An aspartate with a glutamate right beside it is the most distinctive feature of this site. The pair sits in a helix of the target, a Crp/Fnr family transcriptional regulator from *Thalassotalea euphylliae*, and the binder is a nanobody. Every structure and binding outcome here was computed from predicted interfaces; none has been measured.

Target sequence: MHNLHDLKTLLSPLLSLDDSLWQAWSTIVKPVSVAAGERLLHAGKQQTHFYIIKTGVVRFFYTLPDGKERNKAFFKEGDPIGSMSAYLTGSASSFCIETLAPCELYKIAVEDFNQLIAQYPPINDFLDNLTKQLFIRNERREGILLTGNAEARYQWLMDEEPWLLARQIPQYHIASYLSMDAVSLSRLKRKKC
Starting nanobody, the first template: EVQLLESGGGLVQPGGSLRLSCAASGRTSGIRQMGWFRQAPGKGREFVATIKSFGNPTYYGDSVKGRFTISRDNSKNTAYLQMNSLRAEDTAVYYCAALTGGLLILVKPELYDYWGQGTQVTVSS

A model of the two together, with the target as the first chain:
């Protein structure tokens, strides 16, 4: 219960937390500590758990046939992490999830979450809102990747996701996220200074 | 990189109303959530209200629910807090805060990236 107080605070804006709903949540959540560089979800595998970040940073990425990685998204404290498409469709995940720093996470089995929703249908409003937020974020990023050159993509990052720069995420991860090489990113950063 | 400027504070009688404004400037396109916190003397920052940029979901602290309304004018990058039925307990410095990134409604002050200097609200007869 001591380690779950922060989770209760996190969930309160998202749900009408009466004692019954909170007790149900608290029984299915496991606090876990995970080292940097741990894979929480593997491409091609069924998703059995999802997480909420208490502390740390996580990336989603694709692996290309040649083994190259392309960063899809980054997440920080308070974010839920998992594959929404795998959850909604029942499909295996198309991407990997990996910690970039030591993380404290709330771990939740998908099966337990499905039982929780069956008991408390208003949790679907939480999922609807999350889906909308992910759609908007992904559409904006897709737009700049399709329409912008490297300079425009870097400007977009500074304008839209400045927390990535403040968090000191390794530059090669940022370059991958912007679909450019690390040399190009380094040059753009010097030009900004 | 983002500056927040509060206005609209002042002295008001119990039961009265005030409307606070928070104008955001700078690199505002990355703001995903704007909110209000308050701090009475000798106390920590208490969450008051918040609003997300997309779809405008709102959330209120228990002590203000039903009396305060948060809204946002995206064209002006401005959040508003309409405070009705004010009580002496609402006396505090009110701070505007903004959060970049994040998917969920977040209410912990340590998760907010930018803060205004605050505006004083005093409820006294």

Numbering runs sequentially along each chain. The acidic pair is Asp159 and Glu160 of the target, which faced the nanobody's CDR1: Arg27, Ser29, Gly30 and Arg32. Nearby on the target lay basic Arg140 and a greasy stretch that included Pro13, Leu14, Pro80, Phe126, Leu130 and Leu134. CDR2 and CDR3 covered these, with Phe54, Tyr59, Leu103 and Leu104 prominent.

### Mutant 1: Pro57→Ser + Tyr59→Ile

With Pro57→Ser + Tyr59→Ile in place, predicted binding was weaker than for the template, which was kept. Both residues are in CDR2. Pro57 had only grazed the target's Asn129, while Tyr59 lay against Ser12 and Pro13. The mutant's interface could not be modelled dependably, so the contacts do not explain the loss.

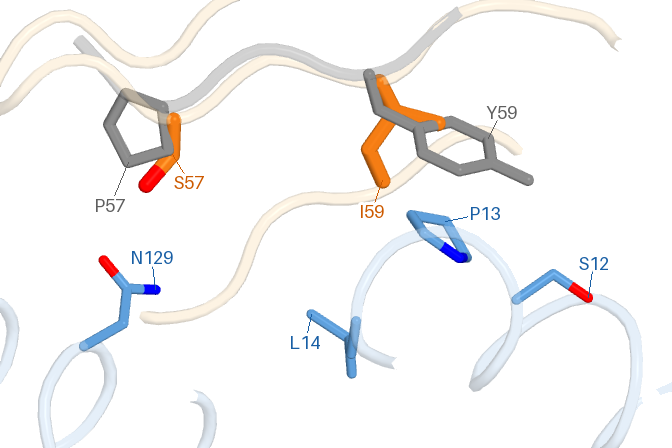
Pro57→Ser and Tyr59→Ile, laid onto the earlier pose near target Ser12, Pro13, Leu14 and Asn129, with old side chains gray, new ones orange and target residues blue. Only one of the repeated predictions is pictured each time, with dashes for its possible hydrogen bonds; some don't hold up in repeat predictions, and the text doesn't count them.

### Mutant 2: Gly30→Asn + Tyr59→Asp

Against the target, the Gly30→Asn + Tyr59→Asp form was predicted to perform worse than the template, which stayed. Gly30, in CDR1, had shared a backbone-to-backbone hydrogen bond with the target's Asp159, and Tyr59 had covered Ser12 and Pro13. Neither new residue was placed reliably. A charged aspartate probably suited nonpolar Pro13 poorly.

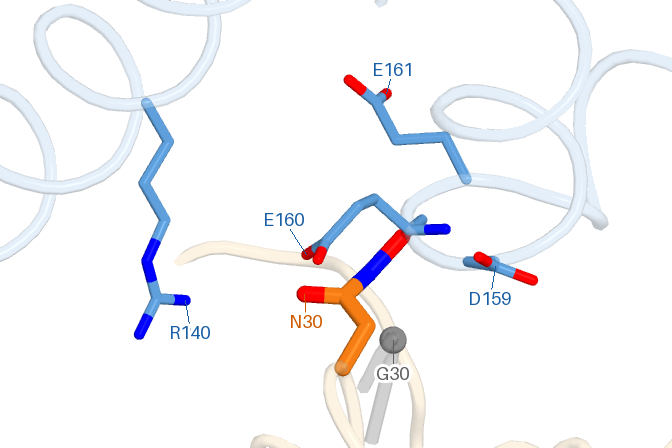
Gly30→Asn in CDR1, near target Arg140, Asp159, Glu160 and Glu161.

### Mutant 3: Pro57→Ser + Val107→Lys

The modelled interaction of the Pro57→Ser + Val107→Lys mutant lost strength against the template, which was retained. Val107, in CDR3, had rested on the target's Pro13; Pro57 had touched Asn129 only lightly. No trustworthy contacts were seen for either replacement. Lysine's charge was likely a poor match for Pro13, though the two changes were not separated.

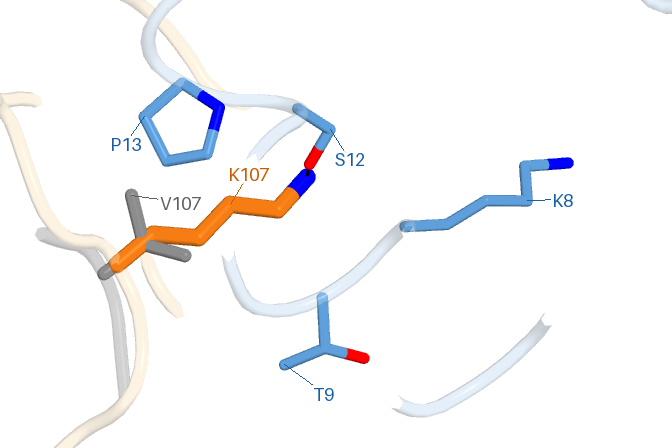
Val107→Lys in CDR3, near target Lys8, Thr9, Ser12 and Pro13.

### Mutant 4: Val107→Thr + Leu111→Asn

According to the prediction, Val107→Thr + Leu111→Asn made the binder no better or worse at holding the target, and the template was left unchanged. Thr107 kept light contact with the target's Thr9 and Pro13, where valine had rested on Pro13. Leu111, also in CDR3, had only brushed Glu77, and Asn111 had no steady contact. Threonine is close to valine in size, which may be why little changed.

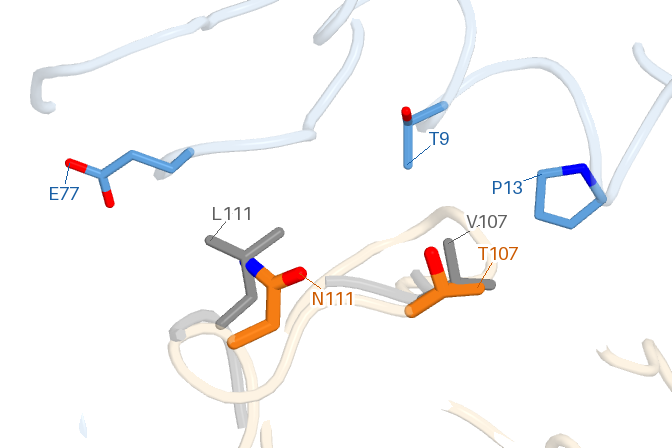
Val107→Thr and Leu111→Asn in CDR3, near target Thr9, Pro13 and Glu77.

### Mutant 5: Phe54→Leu + Gly102→Ser

With Phe54→Leu + Gly102→Ser in place, predicted binding was weaker than for the template, which was not replaced. Phe54, in CDR2, had spread over the target's Gln133, Ile136 and Arg140, while Gly102, in CDR3, had lightly met Lys76 and Asp79. The new contacts could not be assigned with confidence. Leucine is smaller and lacks the aromatic ring, so it probably covered that surface less well.

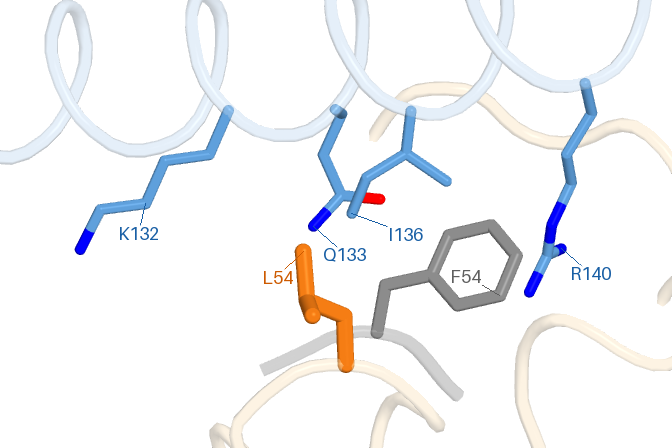
Phe54→Leu in CDR2, near target Lys132, Gln133, Ile136 and Arg140.

### Mutant 6: Ser29→Ala + Ser53→Asp + Ile105→Pro

Against the target, the Ser29→Ala + Ser53→Asp + Ile105→Pro form was predicted to perform better than the template, and it became the new one. In CDR1, Ala29 gave up serine's hydrogen bonds to Glu160 and the backbone of Asp159, keeping only slight contact with both. In CDR2, residue 53 had no steady contact before or after. In CDR3, residue 105 moved from Pro13 to Leu14, a nonpolar pairing that plausibly helped. Elsewhere, Lys52 gained a hydrogen bond to Gln133, Val107 reached Thr9, and Phe54 exchanged Arg140 for Lys132. No single replacement can take the credit.

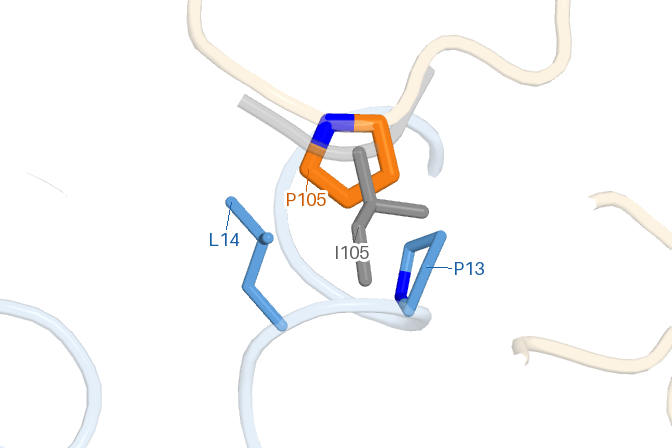
Ile105→Pro in CDR3, near target Pro13 and Leu14.

### Mutant 7: Arg27→Val + Gly30→His

The modelled interaction of the Arg27→Val + Gly30→His mutant lost a great deal of strength against the template, which was kept. Arg27 had lain against the target's Met158, and Gly30 had held its backbone hydrogen bond with Asp159. Neither replacement had a reliable position. Valine has no positive charge to offer the neighboring acidic pair, a likely part of the cost.

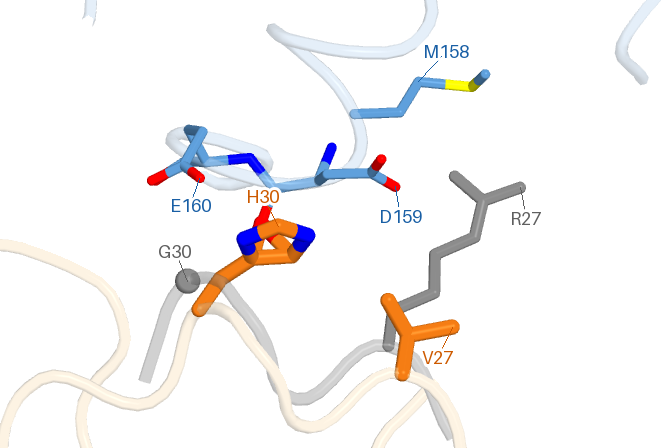
Arg27→Val and Gly30→His in CDR1, near target Met158, Asp159 and Glu160.

### Mutant 8: Tyr59→Phe + Pro105→Phe

According to the prediction, Tyr59→Phe + Pro105→Phe made the binder worse at holding the target, so the template stood. Phe59 met Ser12 and Pro13, where tyrosine had met Pro13 and Leu14. Phe105 kept Leu14 and added Pro13. Lys52 lost its hydrogen bond to Gln133. With so much nonpolar contact preserved, the interface does not clearly account for the result.

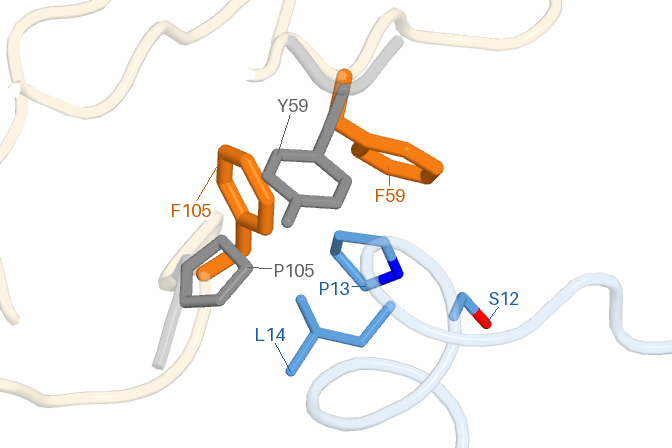
Tyr59→Phe and Pro105→Phe, near target Ser12, Pro13 and Leu14.

### Mutant 9: Asp53→Glu + Thr100→Arg

With Asp53→Glu + Thr100→Arg in place, predicted binding was stronger than for the template, and this mutant took over that role. Glu53 formed a salt bridge with the target's Arg140, where aspartate had made no steady contact; that pairing of opposite charges probably helped. In CDR3, Thr100 had used its backbone to hydrogen-bond Lys76. Arg100 instead used its side chain to reach the backbone of Asp159, and still touched Pro162. Arg27 gained a hydrogen bond to the backbone of Met158, while Gly30 and Lys52 lost theirs to Asp159 and Gln133.

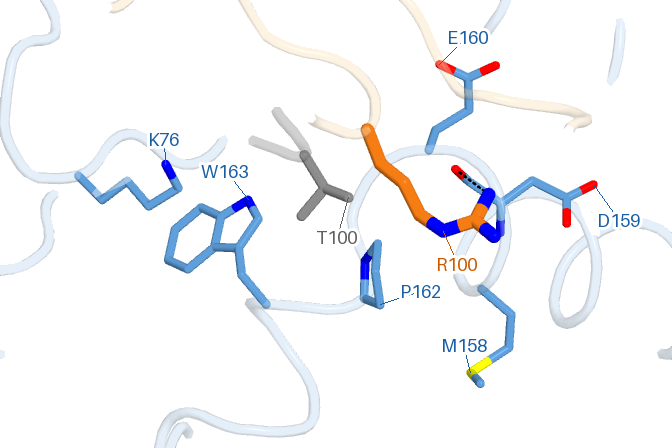
Thr100→Arg in CDR3, near target Lys76, Met158, Asp159, Glu160, Pro162 and Trp163.

### Mutant 10: Pro57→Ser + Tyr59→Ile

Against the target, the Pro57→Ser + Tyr59→Ile form was predicted to perform better than the template, and it was carried forward. Ser57 touched Asn129 and Gln133 as lightly as proline had. Ile59 kept Pro13 but lost Leu14, and framework residue Phe47 let go of Pro13. Isoleucine still offered Pro13 a nonpolar surface. The same pair had done worse in the first template, so its effect depended on the surrounding sequence, in a way the contacts do not explain.

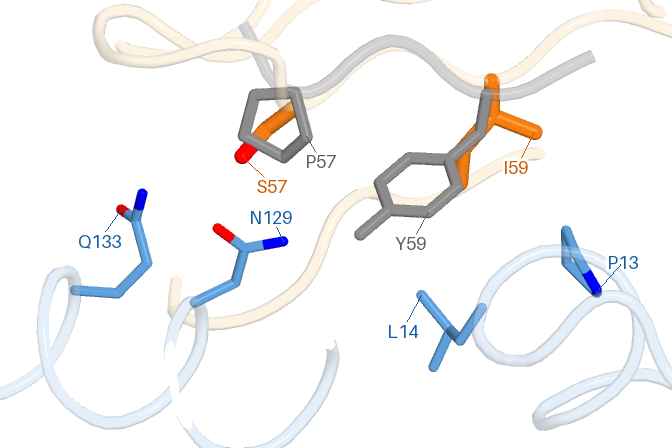
Pro57→Ser and Tyr59→Ile in CDR2, near target Pro13, Leu14, Asn129 and Gln133.

### Mutant 11: Leu103→Lys + Leu104→Val + Pro105→Lys

The modelled interaction of the Leu103→Lys + Leu104→Val + Pro105→Lys mutant lost much of its strength against the template, which remained. Leu103 had touched Phe75, Pro80, Leu130, Gln133 and Leu134. Lys103 kept Phe75 and gained a salt bridge with Glu161 and a hydrogen bond to the backbone of Phe74, but sat near like-charged Arg137. Val104 kept Pro80 and lost Phe126; Lys105 only skimmed Leu14. The new polar links probably did not repay the lost nonpolar contact.

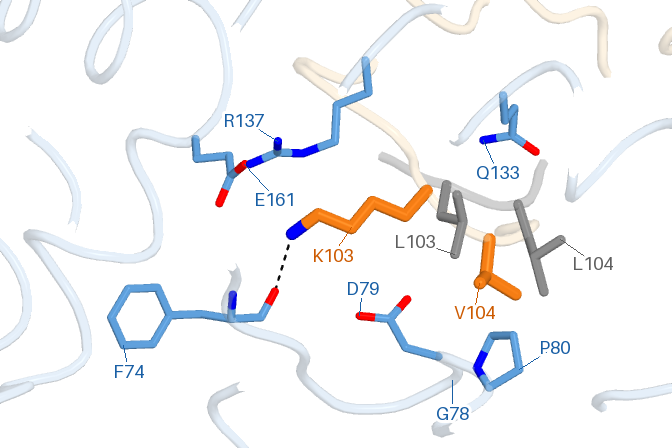
Leu103→Lys and Leu104→Val in CDR3, near target Phe74, Gly78, Asp79, Pro80, Gln133, Arg137 and Glu161.

### Mutant 12: Ser57→Ile + Leu103→Phe + Leu104→Val

According to the prediction, Ser57→Ile + Leu103→Phe + Leu104→Val made the binder far worse at holding the target, and the template was unchanged. Leu103 and Leu104 had filled the greasy stretch from Pro80 to Leu134, with Ser57 at its edge. None of the three new side chains settled into a credible position. Phenylalanine may have been too bulky for the space leucine had filled.

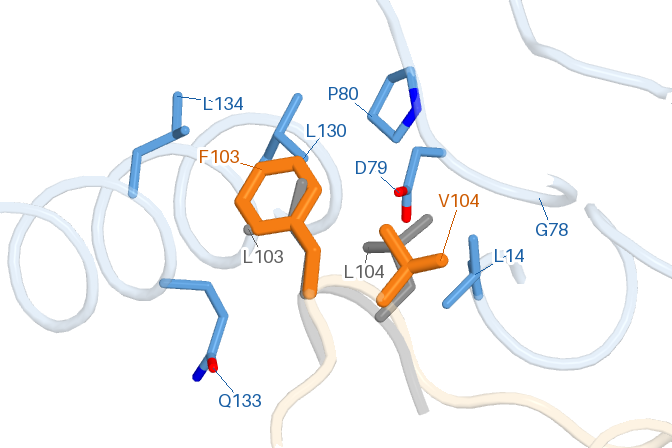
Leu103→Phe and Leu104→Val in CDR3, near target Leu14, Gly78, Asp79, Pro80, Leu130, Gln133 and Leu134.

### Mutant 13: Gly30→Tyr + Ile59→Phe

With Gly30→Tyr + Ile59→Phe in place, predicted binding was far weaker than for the template, which was retained. Gly30 had lightly met Asp159 and Glu160, and Ile59 had rested on Pro13. The model could not place either aromatic residue securely. A large side chain at position 30 may have crowded the acidic pair.

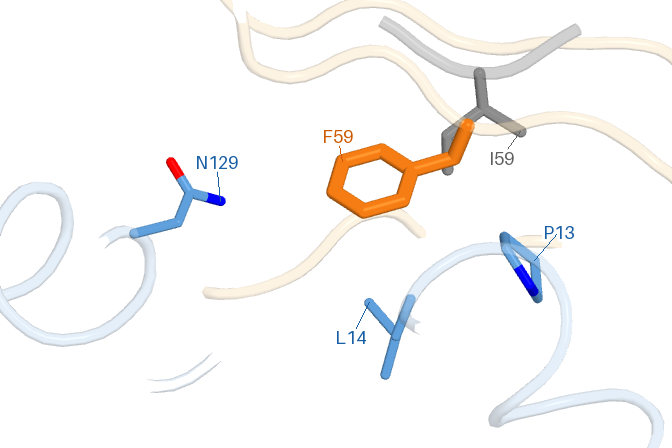
Ile59→Phe in CDR2, near target Pro13, Leu14 and Asn129.

### Mutant 14: Glu53→Asp + Leu111→Asn

Against the target, the Glu53→Asp + Leu111→Asn form was predicted to perform better than the template, and it became the next one. Asp53 kept the salt bridge with Arg140, as its matching negative charge would allow. Phe54 regained Lys132, while residue 111 had no steady contact before or after. The contacts do not show which replacement mattered.

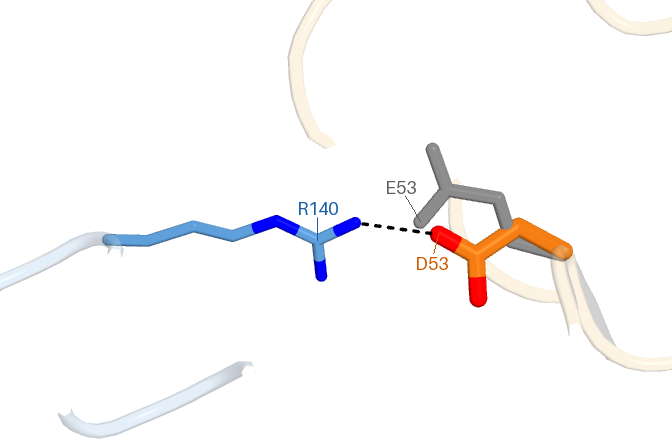
Glu53→Asp in CDR2, near target Arg140.

### Mutant 15: Gly30→Asp + Leu103→Ala

The modelled interaction of the Gly30→Asp + Leu103→Ala mutant lost a great deal of strength against the template, which was kept. Leu103 had rested on Leu130, Gln133 and Leu134, and Gly30 had skimmed Asp159 and Glu160. Neither new contact could be trusted. Alanine was probably too small to fill leucine's place.

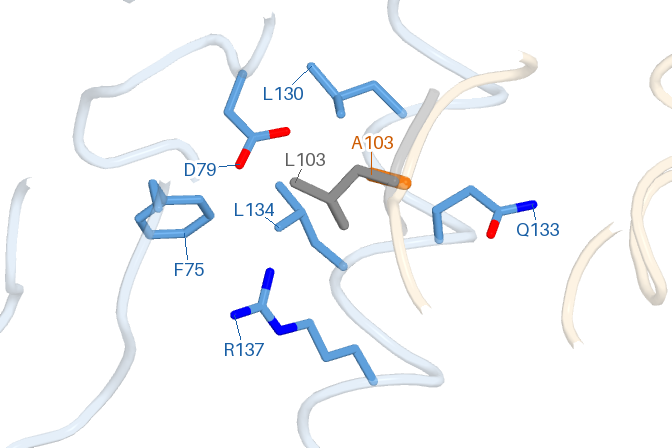
Leu103→Ala in CDR3, laid onto the earlier pose near target Phe75, Asp79, Leu130, Gln133, Leu134 and Arg137.

### The final design

The best design overall was the Glu53→Asp + Leu111→Asn mutant, predicted to bind far better than the starting nanobody.

Final nanobody: EVQLLESGGGLVQPGGSLRLSCAASGRTAGIRQMGWFRQAPGKGREFVATIKDFGNSTIYGDSVKGRFTISRDNSKNTAYLQMNSLRAEDTAVYYCAALRGGLLPLVKPENYDYWGQGTQVTVSS

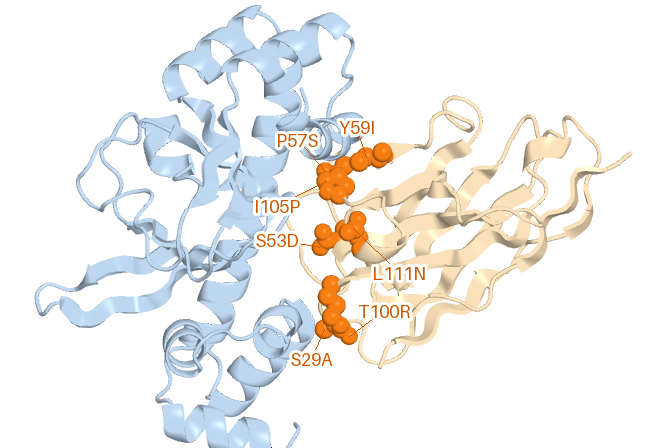
The whole final complex, with the target pale blue, the binder pale orange and the side chains that differ from the start shown as orange spheres.

### What this target wants from a binder

The predictions favor positive charge facing the target's acidic pair. In the final model Arg27 and Arg32 formed salt bridges with Asp159 and Glu160, and Arg100 reached the backbone of Asp159. They also favor a negative side chain at position 53 to pair with Arg140.

Leucines at 103 and 104 carry the nonpolar core. Lysine, phenylalanine and alanine at 103 all came with large predicted losses, though always alongside other changes. Phe54 is best left aromatic, since its one replacement, leucine, did worse in company with Gly102→Ser. Proline at 105 suits Leu14 better than lysine or phenylalanine appeared to, again with partners involved.

Near Pro13, an uncharged residue looks safest at 59 and 107. Isoleucine at 59 was favored only in the later template, so that lesson depends on context. Gly30 is best left alone: asparagine, histidine, tyrosine and aspartate all accompanied predicted losses, though none was tested by itself.